Mutating a minibinder against an AbiEii/AbiGii family toxin

The surface covered by the binder was a mostly helical face, with a few adjoining loops, of a Bacillota nucleotidyl transferase of the AbiEii/AbiGii toxin family. It presented a mixture of charged, aliphatic and aromatic side chains.

Target sequence: MVKAYTQETILAEKYETIIRRNVGNTRARDFYDLHLLYRLYRENADWNLLKQAVLATAKKRDSLSVLQNTKRIMLALEESTILQHLWKRYQAQNLYAREITYPAIMETVKEFTEKMNFQQER

The binder was an 82-residue minibinder with an N-terminal loop and two helices separated by a long, aspartate-rich loop.

Starting design: QESKGAITDKELRLFEKHLEDFPAKRNNKNHGDDDDDDDDDDDDDDDDDDDRWYRLMRAMLRREKAKRGGNANAEEEEEESD

Folding the sequences together gives this model.
Amino acid sequence: MVKAYTQETILAEKYETIIRRNVGNTRARDFYDLHLLYRLYRENADWNLLKQAVLATAKKRDSLSVLQNTKRIMLALEESTILQHLWKRYQAQNLYAREITYPAIMETVKEFTEKMNFQQER
Amino acid sequence: QESKGAITDKELRLFEKHLEDFPAKRNNKNHGDDDDDDDDDDDDDDDDDDDRWYRLMRAMLRREKAKRGGNANAEEEEEESD
């Protein structure tokens, strides 16, 4: 039986929220939190443990089916002008995020999605 | 093409400066943290998550620094003992 650590739990919660809320997410902070944690985590990642944490989070929140649509959701996130404006406002209010572009955020979510491999399409 | 490589030293320093700033921004609000009792939708508003995220980030950044700039200075003072 695999145990989820605090880091995988937080990453999983942020990732699941971003995917589940899709373009309706109103918290730019979720993107920031995921981006920083993921870039640090991937250095010594336990991808199986992280995947288990994401599944556990989605099971708890009754959102397992959302994980089967992650590629389509990624496309929607990349195209959402509402989310792009949300991120720009976050950057204006938080200078530490100024160097992190929306495409870089999306790249993080995309890589996370690919490492999770819930959906086997290209 | 998706191997982004490790976080750079410049990014590490930026994130460290952010963490020094981040608690000051939240200190005014951490004050009544036990009062998120009004609405139970814990998947929408995660105020407590800020503290956990912040602590984790500090620990991970410190570990990363020790790995990259840590060196053979075995006489370095260990600031955390069990």

Every verdict on binding below came from assessing a predicted interface, so structures and outcomes alike were computed rather than measured. Each mutant was built on the best design so far, called the reference, and compared with it. The first reference was the starting design, which could not be placed reliably on the target. Target residues are labelled as such, and all others belong to the binder.

1. With Q1S and H18Y in place, the reference was outperformed as a predicted binder of the target. The mutant took up a well-defined position in which Y18, on helix 1, lay against target R29, Y32 and Y96 and hydrogen-bonded to target D33. Tyrosine suits such a site, offering a ring to aromatic and arginine neighbours and a hydroxyl that reaches farther than histidine can. S1 made no consistent contact, so Y18 was the likelier contributor, although the two were not tested separately. The mutant became the reference.

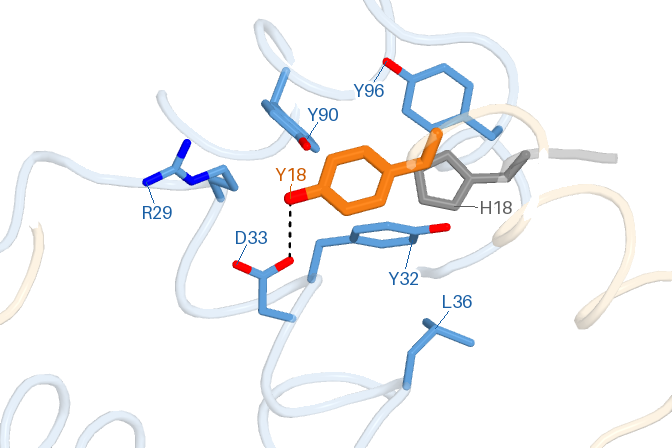
H18Y beside target R29, Y32, D33, L36, Y90 and Y96, with the old side chain in gray, the new one in orange and target residues in blue. The close-ups each come from a single predicted structure, whose polar contacts are dashed; the text goes by what most predictions agree on, which may be fewer bonds.

2. Y18W with R52E amounted to a large downgrade in predicted binding. No reliable placement remained. Tryptophan is bulkier than tyrosine and lacks the hydroxyl that could bond to target D33. On helix 2, R52 had only grazed target I10 and E13, but glutamate there would bring a negative charge near the latter. Either change could have been responsible, and neither was kept.

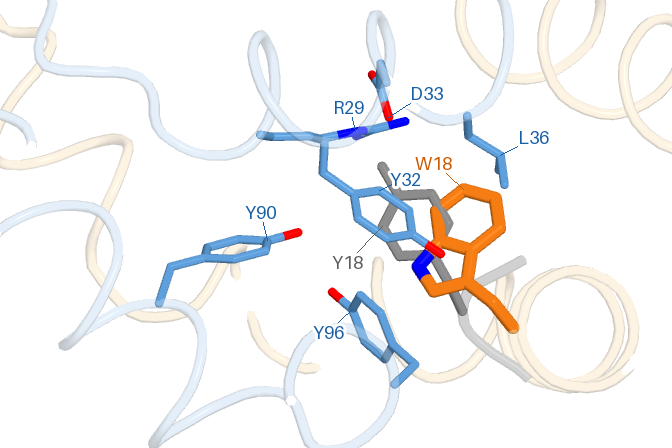
Y18W with target R29, Y32, D33, L36, Y90 and Y96.

3. Predicted affinity for the D41N mutant stayed about the same. In the acidic loop, D41 had formed a salt bridge with target R20, whereas the neutral N41 merely brushed target R27. The binder shifted, and D45 lost both its salt bridge to target R27 and its unfavorable proximity to target D30. These loop pairings appeared to be worth little on balance. The reference was unchanged.

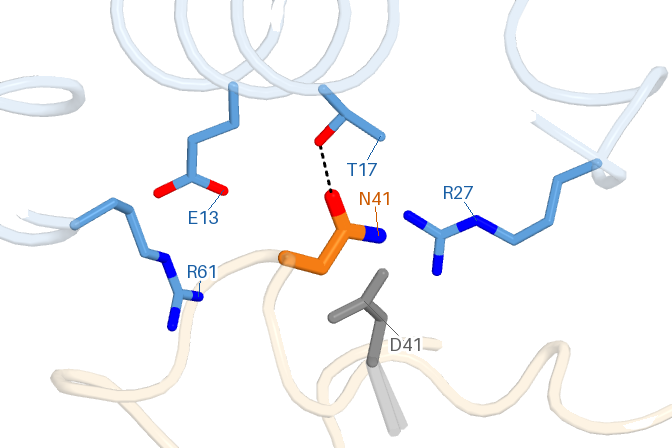
D41N near target E13, T17, R27 and R61, with the old binder laid onto the new pose.

4. When Y18F, F22V, M60I and K67P were made together, the reference remained the better predicted binder. The mutant had no dependable position on the target. Phenylalanine could not supply the hydrogen bond from Y18 to target D33, and valine removed the F22 ring that had rested on target R29. On helix 2, M60 had lain against target Q7, L37 and L40, while K67 had just reached target E43. Branched isoleucine is less adaptable than methionine, and proline tends to disrupt helices. With so many plausible causes, none could be singled out, and all four mutations were dropped.

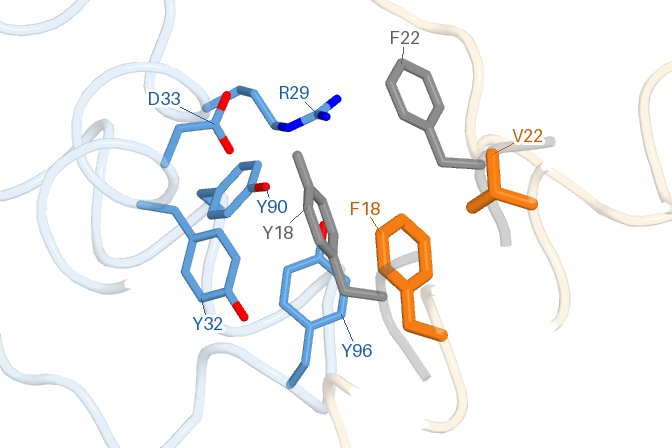
Y18F and F22V with target R29, Y32, D33, Y90 and Y96.

5. D50E was a roughly neutral mutation for predicted binding. This helix 2 position formed a salt bridge with target R29 as either aspartate or glutamate, suggesting that the flexible arginine could accommodate the extra methylene. D45 again lost its contacts with target R27, at no evident cost. D50 was retained.

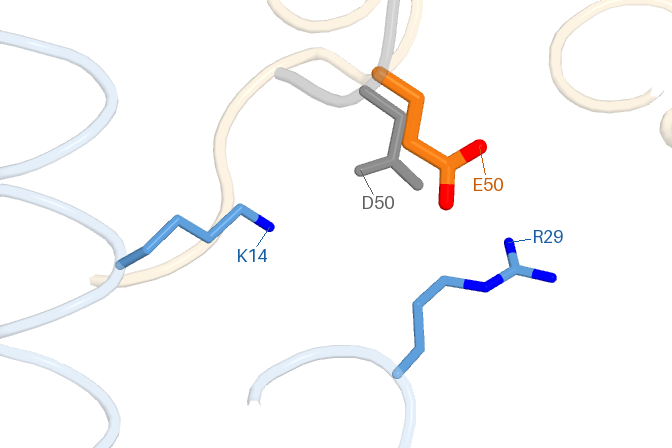
D50E with target K14 and R29.

6. Predicted affinity for the mutant carrying G5N, D41E, R52Y and M60Q was essentially unchanged. The binder shifted, and the backbone hydrogen bond at position 5 moved from target R42 to target R39. Position 41 lost its salt bridge to target R20, and Y52 found no lasting partner. Q60 lay against target Q7 and Y41, without the methionine's contacts to target L37 and L40. Elsewhere, S3 and K4 lost backbone bonds to target R42, while D47 and D50 gained salt bridges to target R27 and W53 met target T9. Gains and losses may have cancelled, and the reference stood.

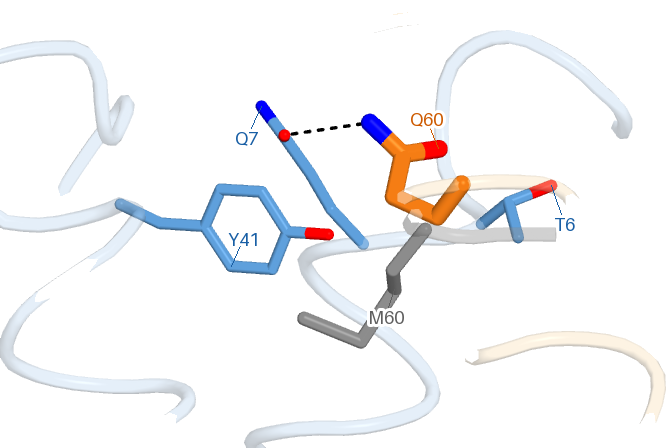
M60Q near target T6, Q7 and Y41, with the old binder laid onto the new pose.

7. With Y18D introduced, the reference was still the better binder by prediction. This mutation alone left the binder without a reliable placement. Aspartate has no ring to set against target R29, Y32 and Y96, and it would offer target D33 a like charge in place of a hydrogen-bond donor. This was direct evidence that position 18 mattered in the models, and tyrosine was kept.

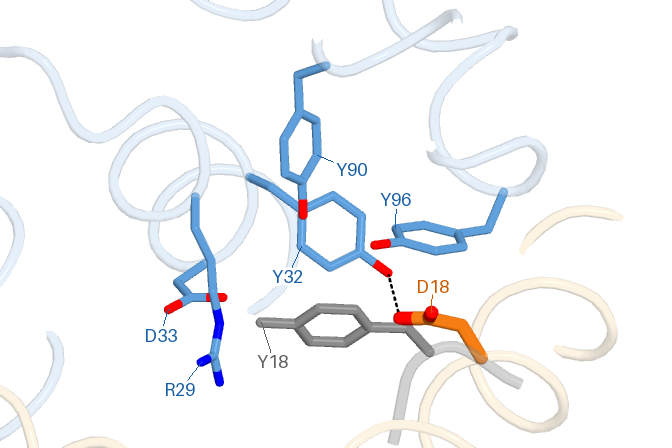
Y18D with target R29, Y32, D33, Y90 and Y96.

8. D44E counted as about neutral for modelled binding. D44, in the acidic loop, had formed salt bridges with target R20 and R61, but E44 held no steady contact, and D45 also parted from target R27. Exposed salt bridges from a flexible loop compete with water, which may explain why their loss mattered so little. The mutation was not carried forward.

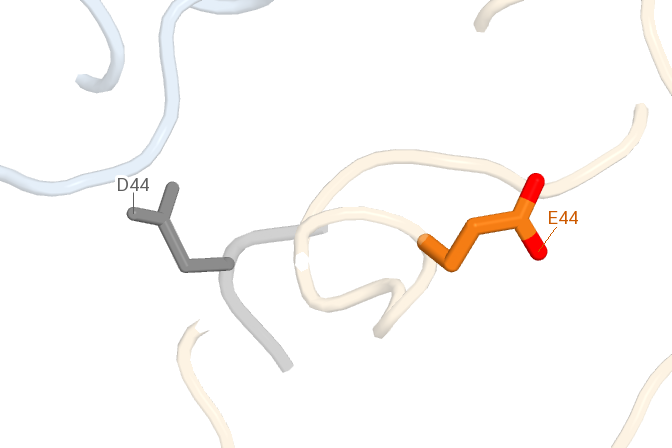
D44E with the old binder laid onto the new pose and no target residue close enough to be drawn.

9. Predicted affinity for the W53M mutant went up sharply. On helix 2, methionine touched the same target residues as tryptophan had, namely I10, K14, D33 and L37, so these contacts alone did not explain the gain. The binder did shift, however, bringing F15 against target H35 and R39 and R52 against target I10, while D45 left target R27. A slimmer, more flexible side chain may have let both helices settle more snugly. This mutant became the reference.

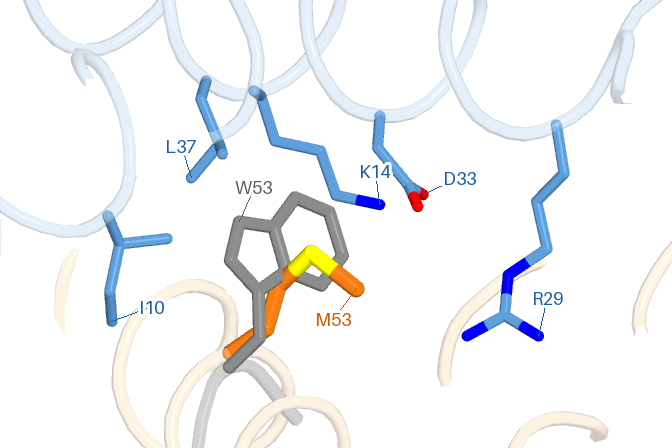
W53M with target I10, K14, R29, D33 and L37.

10. With S3N and R52L in place, the reference was roughly matched as a predicted binder. S3 had only skimmed target R42 and E111, whereas N3 made backbone hydrogen bonds to target R39 and R42 and further bonds to target A104 and T108. L52 kept contact with target I10 and added target T6, but gave up the salt bridge to target E13. K4 also lost its backbone bond to target R42. The new polar contacts may have done no more than offset these losses, and neither mutation was adopted.

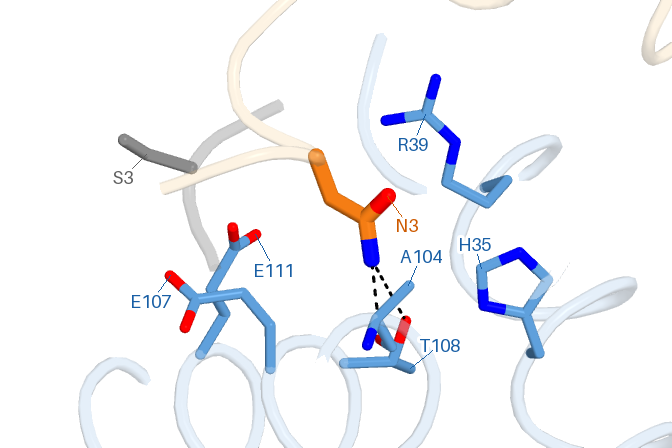
S3N near target H35, R39, A104, E107, T108 and E111, with the old binder laid onto the new pose.

11. G5S with D35N came out near neutral for predicted binding. S5 preserved the glycine's hydrogen bond to target R42, as was reasonable for a backbone interaction, although K4 lost its own bond to that residue. In the acidic loop, D35 had scarcely reached target T26, so N35 gave up little by making no regular contact. The reference was retained.

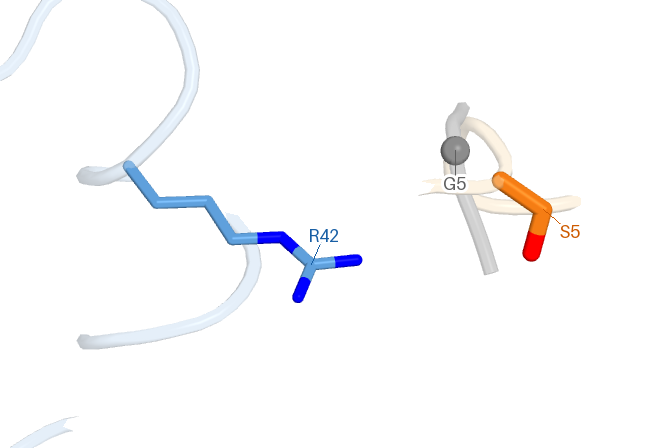
G5S with target R42.

12. Predicted affinity for the A6S, R26H, L61Y and K67R mutant went down steeply. Little changed locally at three sites: position 6 still grazed target R39 and E43, position 26 still had no steady partner, and R67 kept the salt bridge to target E43. On helix 2, however, L61 had rested on target L40, and the larger, more polar Y61 did not. F15 also came away from target H35 and R39, and K4 lost its bond to target R42, while L56 gained contact with target T6. Lost packing at L61 and F15 was a plausible cause, though no mutation was isolated. All were discarded.

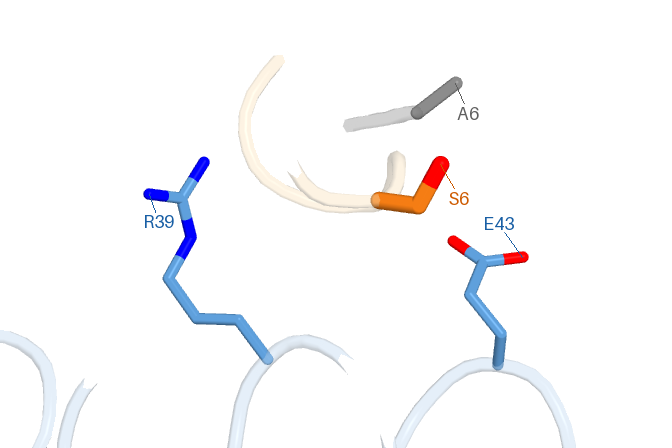
A6S with target R39 and E43.

13. Once S3L, I7P, L14D and D49F were made, the reference was outperformed in predicted binding. D49 had lacked a stable contact, but F49 lay across target I10, E13 and K14, extending the nonpolar face of helix 2. In place of the serine's glancing contacts, L3 rested against target E107 and T108 and made backbone bonds to target R39 and R42. P7 kept the isoleucine's contact with target R39 but not with target L40. D14, like leucine before it, touched target Y96, though it brought a like charge near target E99. R52 moved from target I10 and E13 to target Y5, and K4 lost its backbone bond to target R42. The new packing at positions 3 and 49 may have outweighed the costs, but the credit belonged to the set. All four entered the reference.

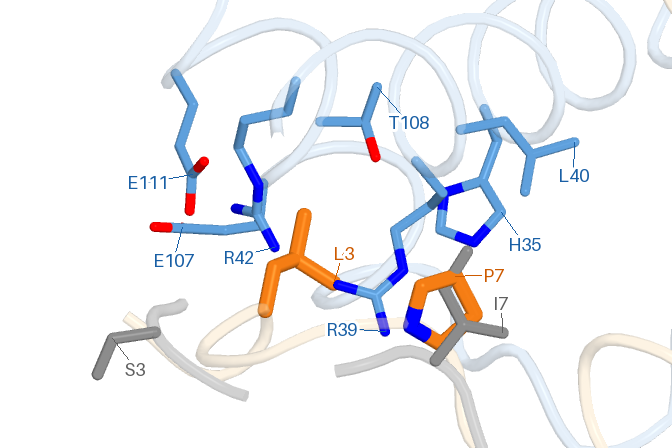
S3L and I7P near target H35, R39, L40, R42, E107, T108 and E111, with the old binder laid onto the new pose.

14. K67R on its own was about neutral for computed binding. The lysine's salt bridge to target E43 gave way to a faint contact between arginine and target N44. That charge pair, far along helix 2, therefore seemed to contribute little. K67 stayed in the reference.

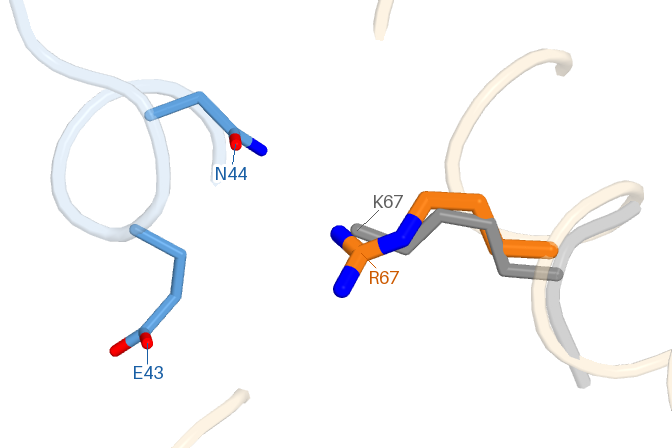
K67R with target E43 and N44.

15. Predicted affinity for the S1K, L3T, E11R and D14S mutant fell a long way. The binder could no longer be positioned with confidence. In the reference, S1 had hydrogen-bonded to target E107, L3 had lain against target E107 and T108, and D14 had touched target Y96. E11, on helix 1, had formed a salt bridge with target R39, so arginine there would have turned attraction into repulsion. That reversal and the smaller side chain at position 3 were reasonable suspects, but their effects could not be separated. None of the mutations was kept.

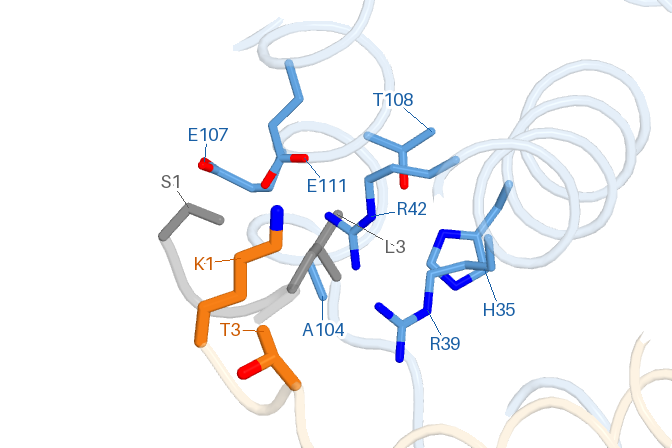
L3T and S1K near target H35, R39, R42, A104, E107, T108 and E111, with the mutant laid onto the earlier design's pose.

16. K4I, P7L, K10H and E64R together were a severe downgrade to predicted binding. Several local contacts nevertheless looked favorable. I4 lay against target R39, R42, E107 and T108, where lysine had made only light contact, and L7 added target L40. R64 exchanged contact with target L40 and a like-charge approach to target E43 for a salt bridge with the latter. However, H10 lost the lysine's salt bridge to target E99, and the binder shifted. Although F22 gained target R29, L3 lost its backbone bonds to target R39 and R42, and F49 left target I10. The new contacts apparently came at the expense of more useful ones, and the reference was kept.

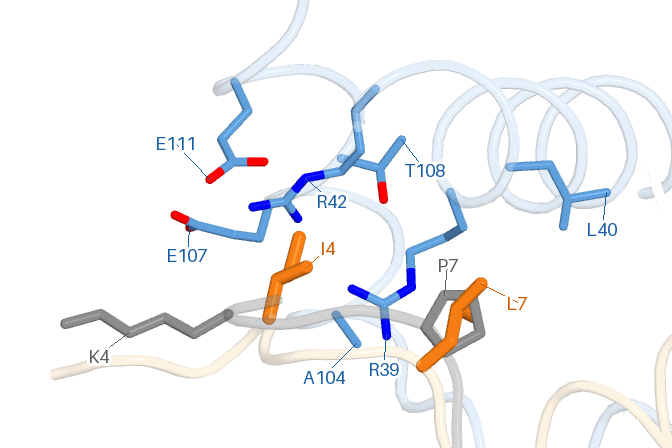
K4I and P7L with target R39, L40, R42, A104, E107, T108 and E111.

17. With G5D, D14T, F49Y and L56D introduced, the reference was by far the better predicted binder. L56 had lain against target Q7, I10 and L37, a largely nonpolar patch ill suited to a carboxylate, and D56 turned to target Y5 instead. Y49 left the phenylalanine's site on target I10, E13 and K14 and hydrogen-bonded to target R27 and D30. D5 kept the backbone bond to target R39 but not to target R42, while T14 still touched target Y96. The shifted binder gained some N-terminal contacts, but F15 lost target H35 and R39. Disrupted hydrophobic packing was the likeliest explanation, though no single mutation could be blamed. The set was rejected.

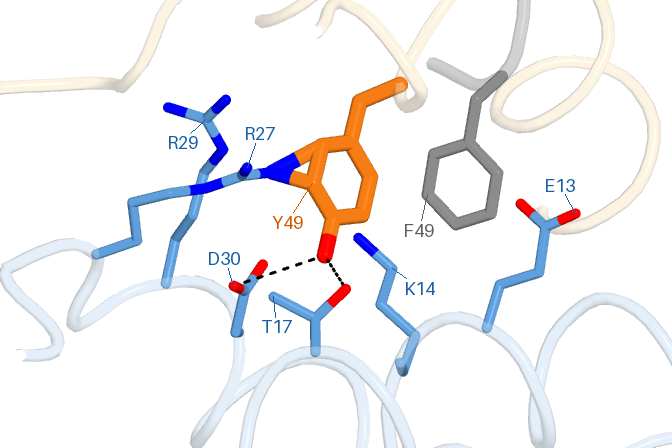
F49Y near target E13, K14, T17, R27, R29 and D30, with the old binder laid onto the new pose.

The best design overall was mutant 13, which carried Q1S, S3L, I7P, L14D, H18Y, D49F and W53M. It had a confidently modelled interface and was predicted to bind far better than the starting design.

Final design: SELKGAPTDKELRDFEKYLEDFPAKRNNKNHGDDDDDDDDDDDDDDDDFDDRMYRLMRAMLRREKAKRGGNANAEEEEEESD

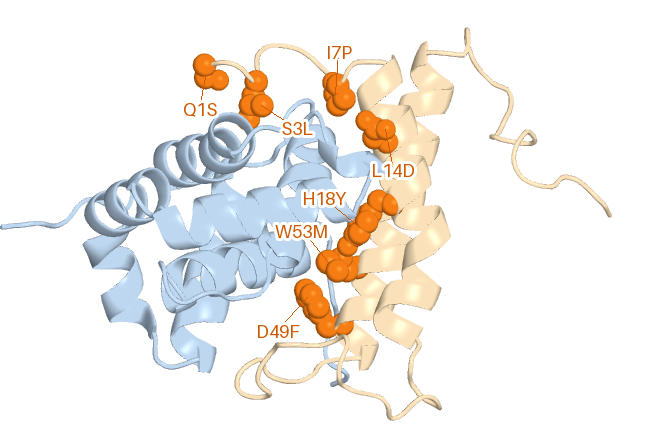
The whole final complex, with the target in pale blue, the binder in pale orange and side chains that differ from the start as orange spheres.

On helix 1, the predictions favored tyrosine at position 18, with its ring among target R29, Y32, L36 and Y96 and a hydrogen bond to target D33. Every mutant that replaced it lost a reliable placement, although only aspartate was tested alone. Nearby, the aromatic F15 covered target Y32, H35, L36, R39 and L40. On helix 2, they favored a nonpolar face, most clearly flexible methionine over tryptophan at position 53. F49 and L56 flanked it around target I10, and M57, M60 and L61 continued the surface over target L36, L37, L40 and Y41.

Around this core, the favored design had L3 and G5 making backbone bonds to target R39 and R42, a positive K10 facing target E99 and a negative E11 facing target R39, though these positions were only changed in combination. Adjusting the acidic loop or making conservative swaps at positions 50 and 67 brought no predicted gain. The predictions argued against replacing Y18 and, more tentatively, against putting charged or polar groups on the nonpolar face of helix 2, breaking the charge pairs of helix 1, or adding contacts that pull F15 or F49 off the target.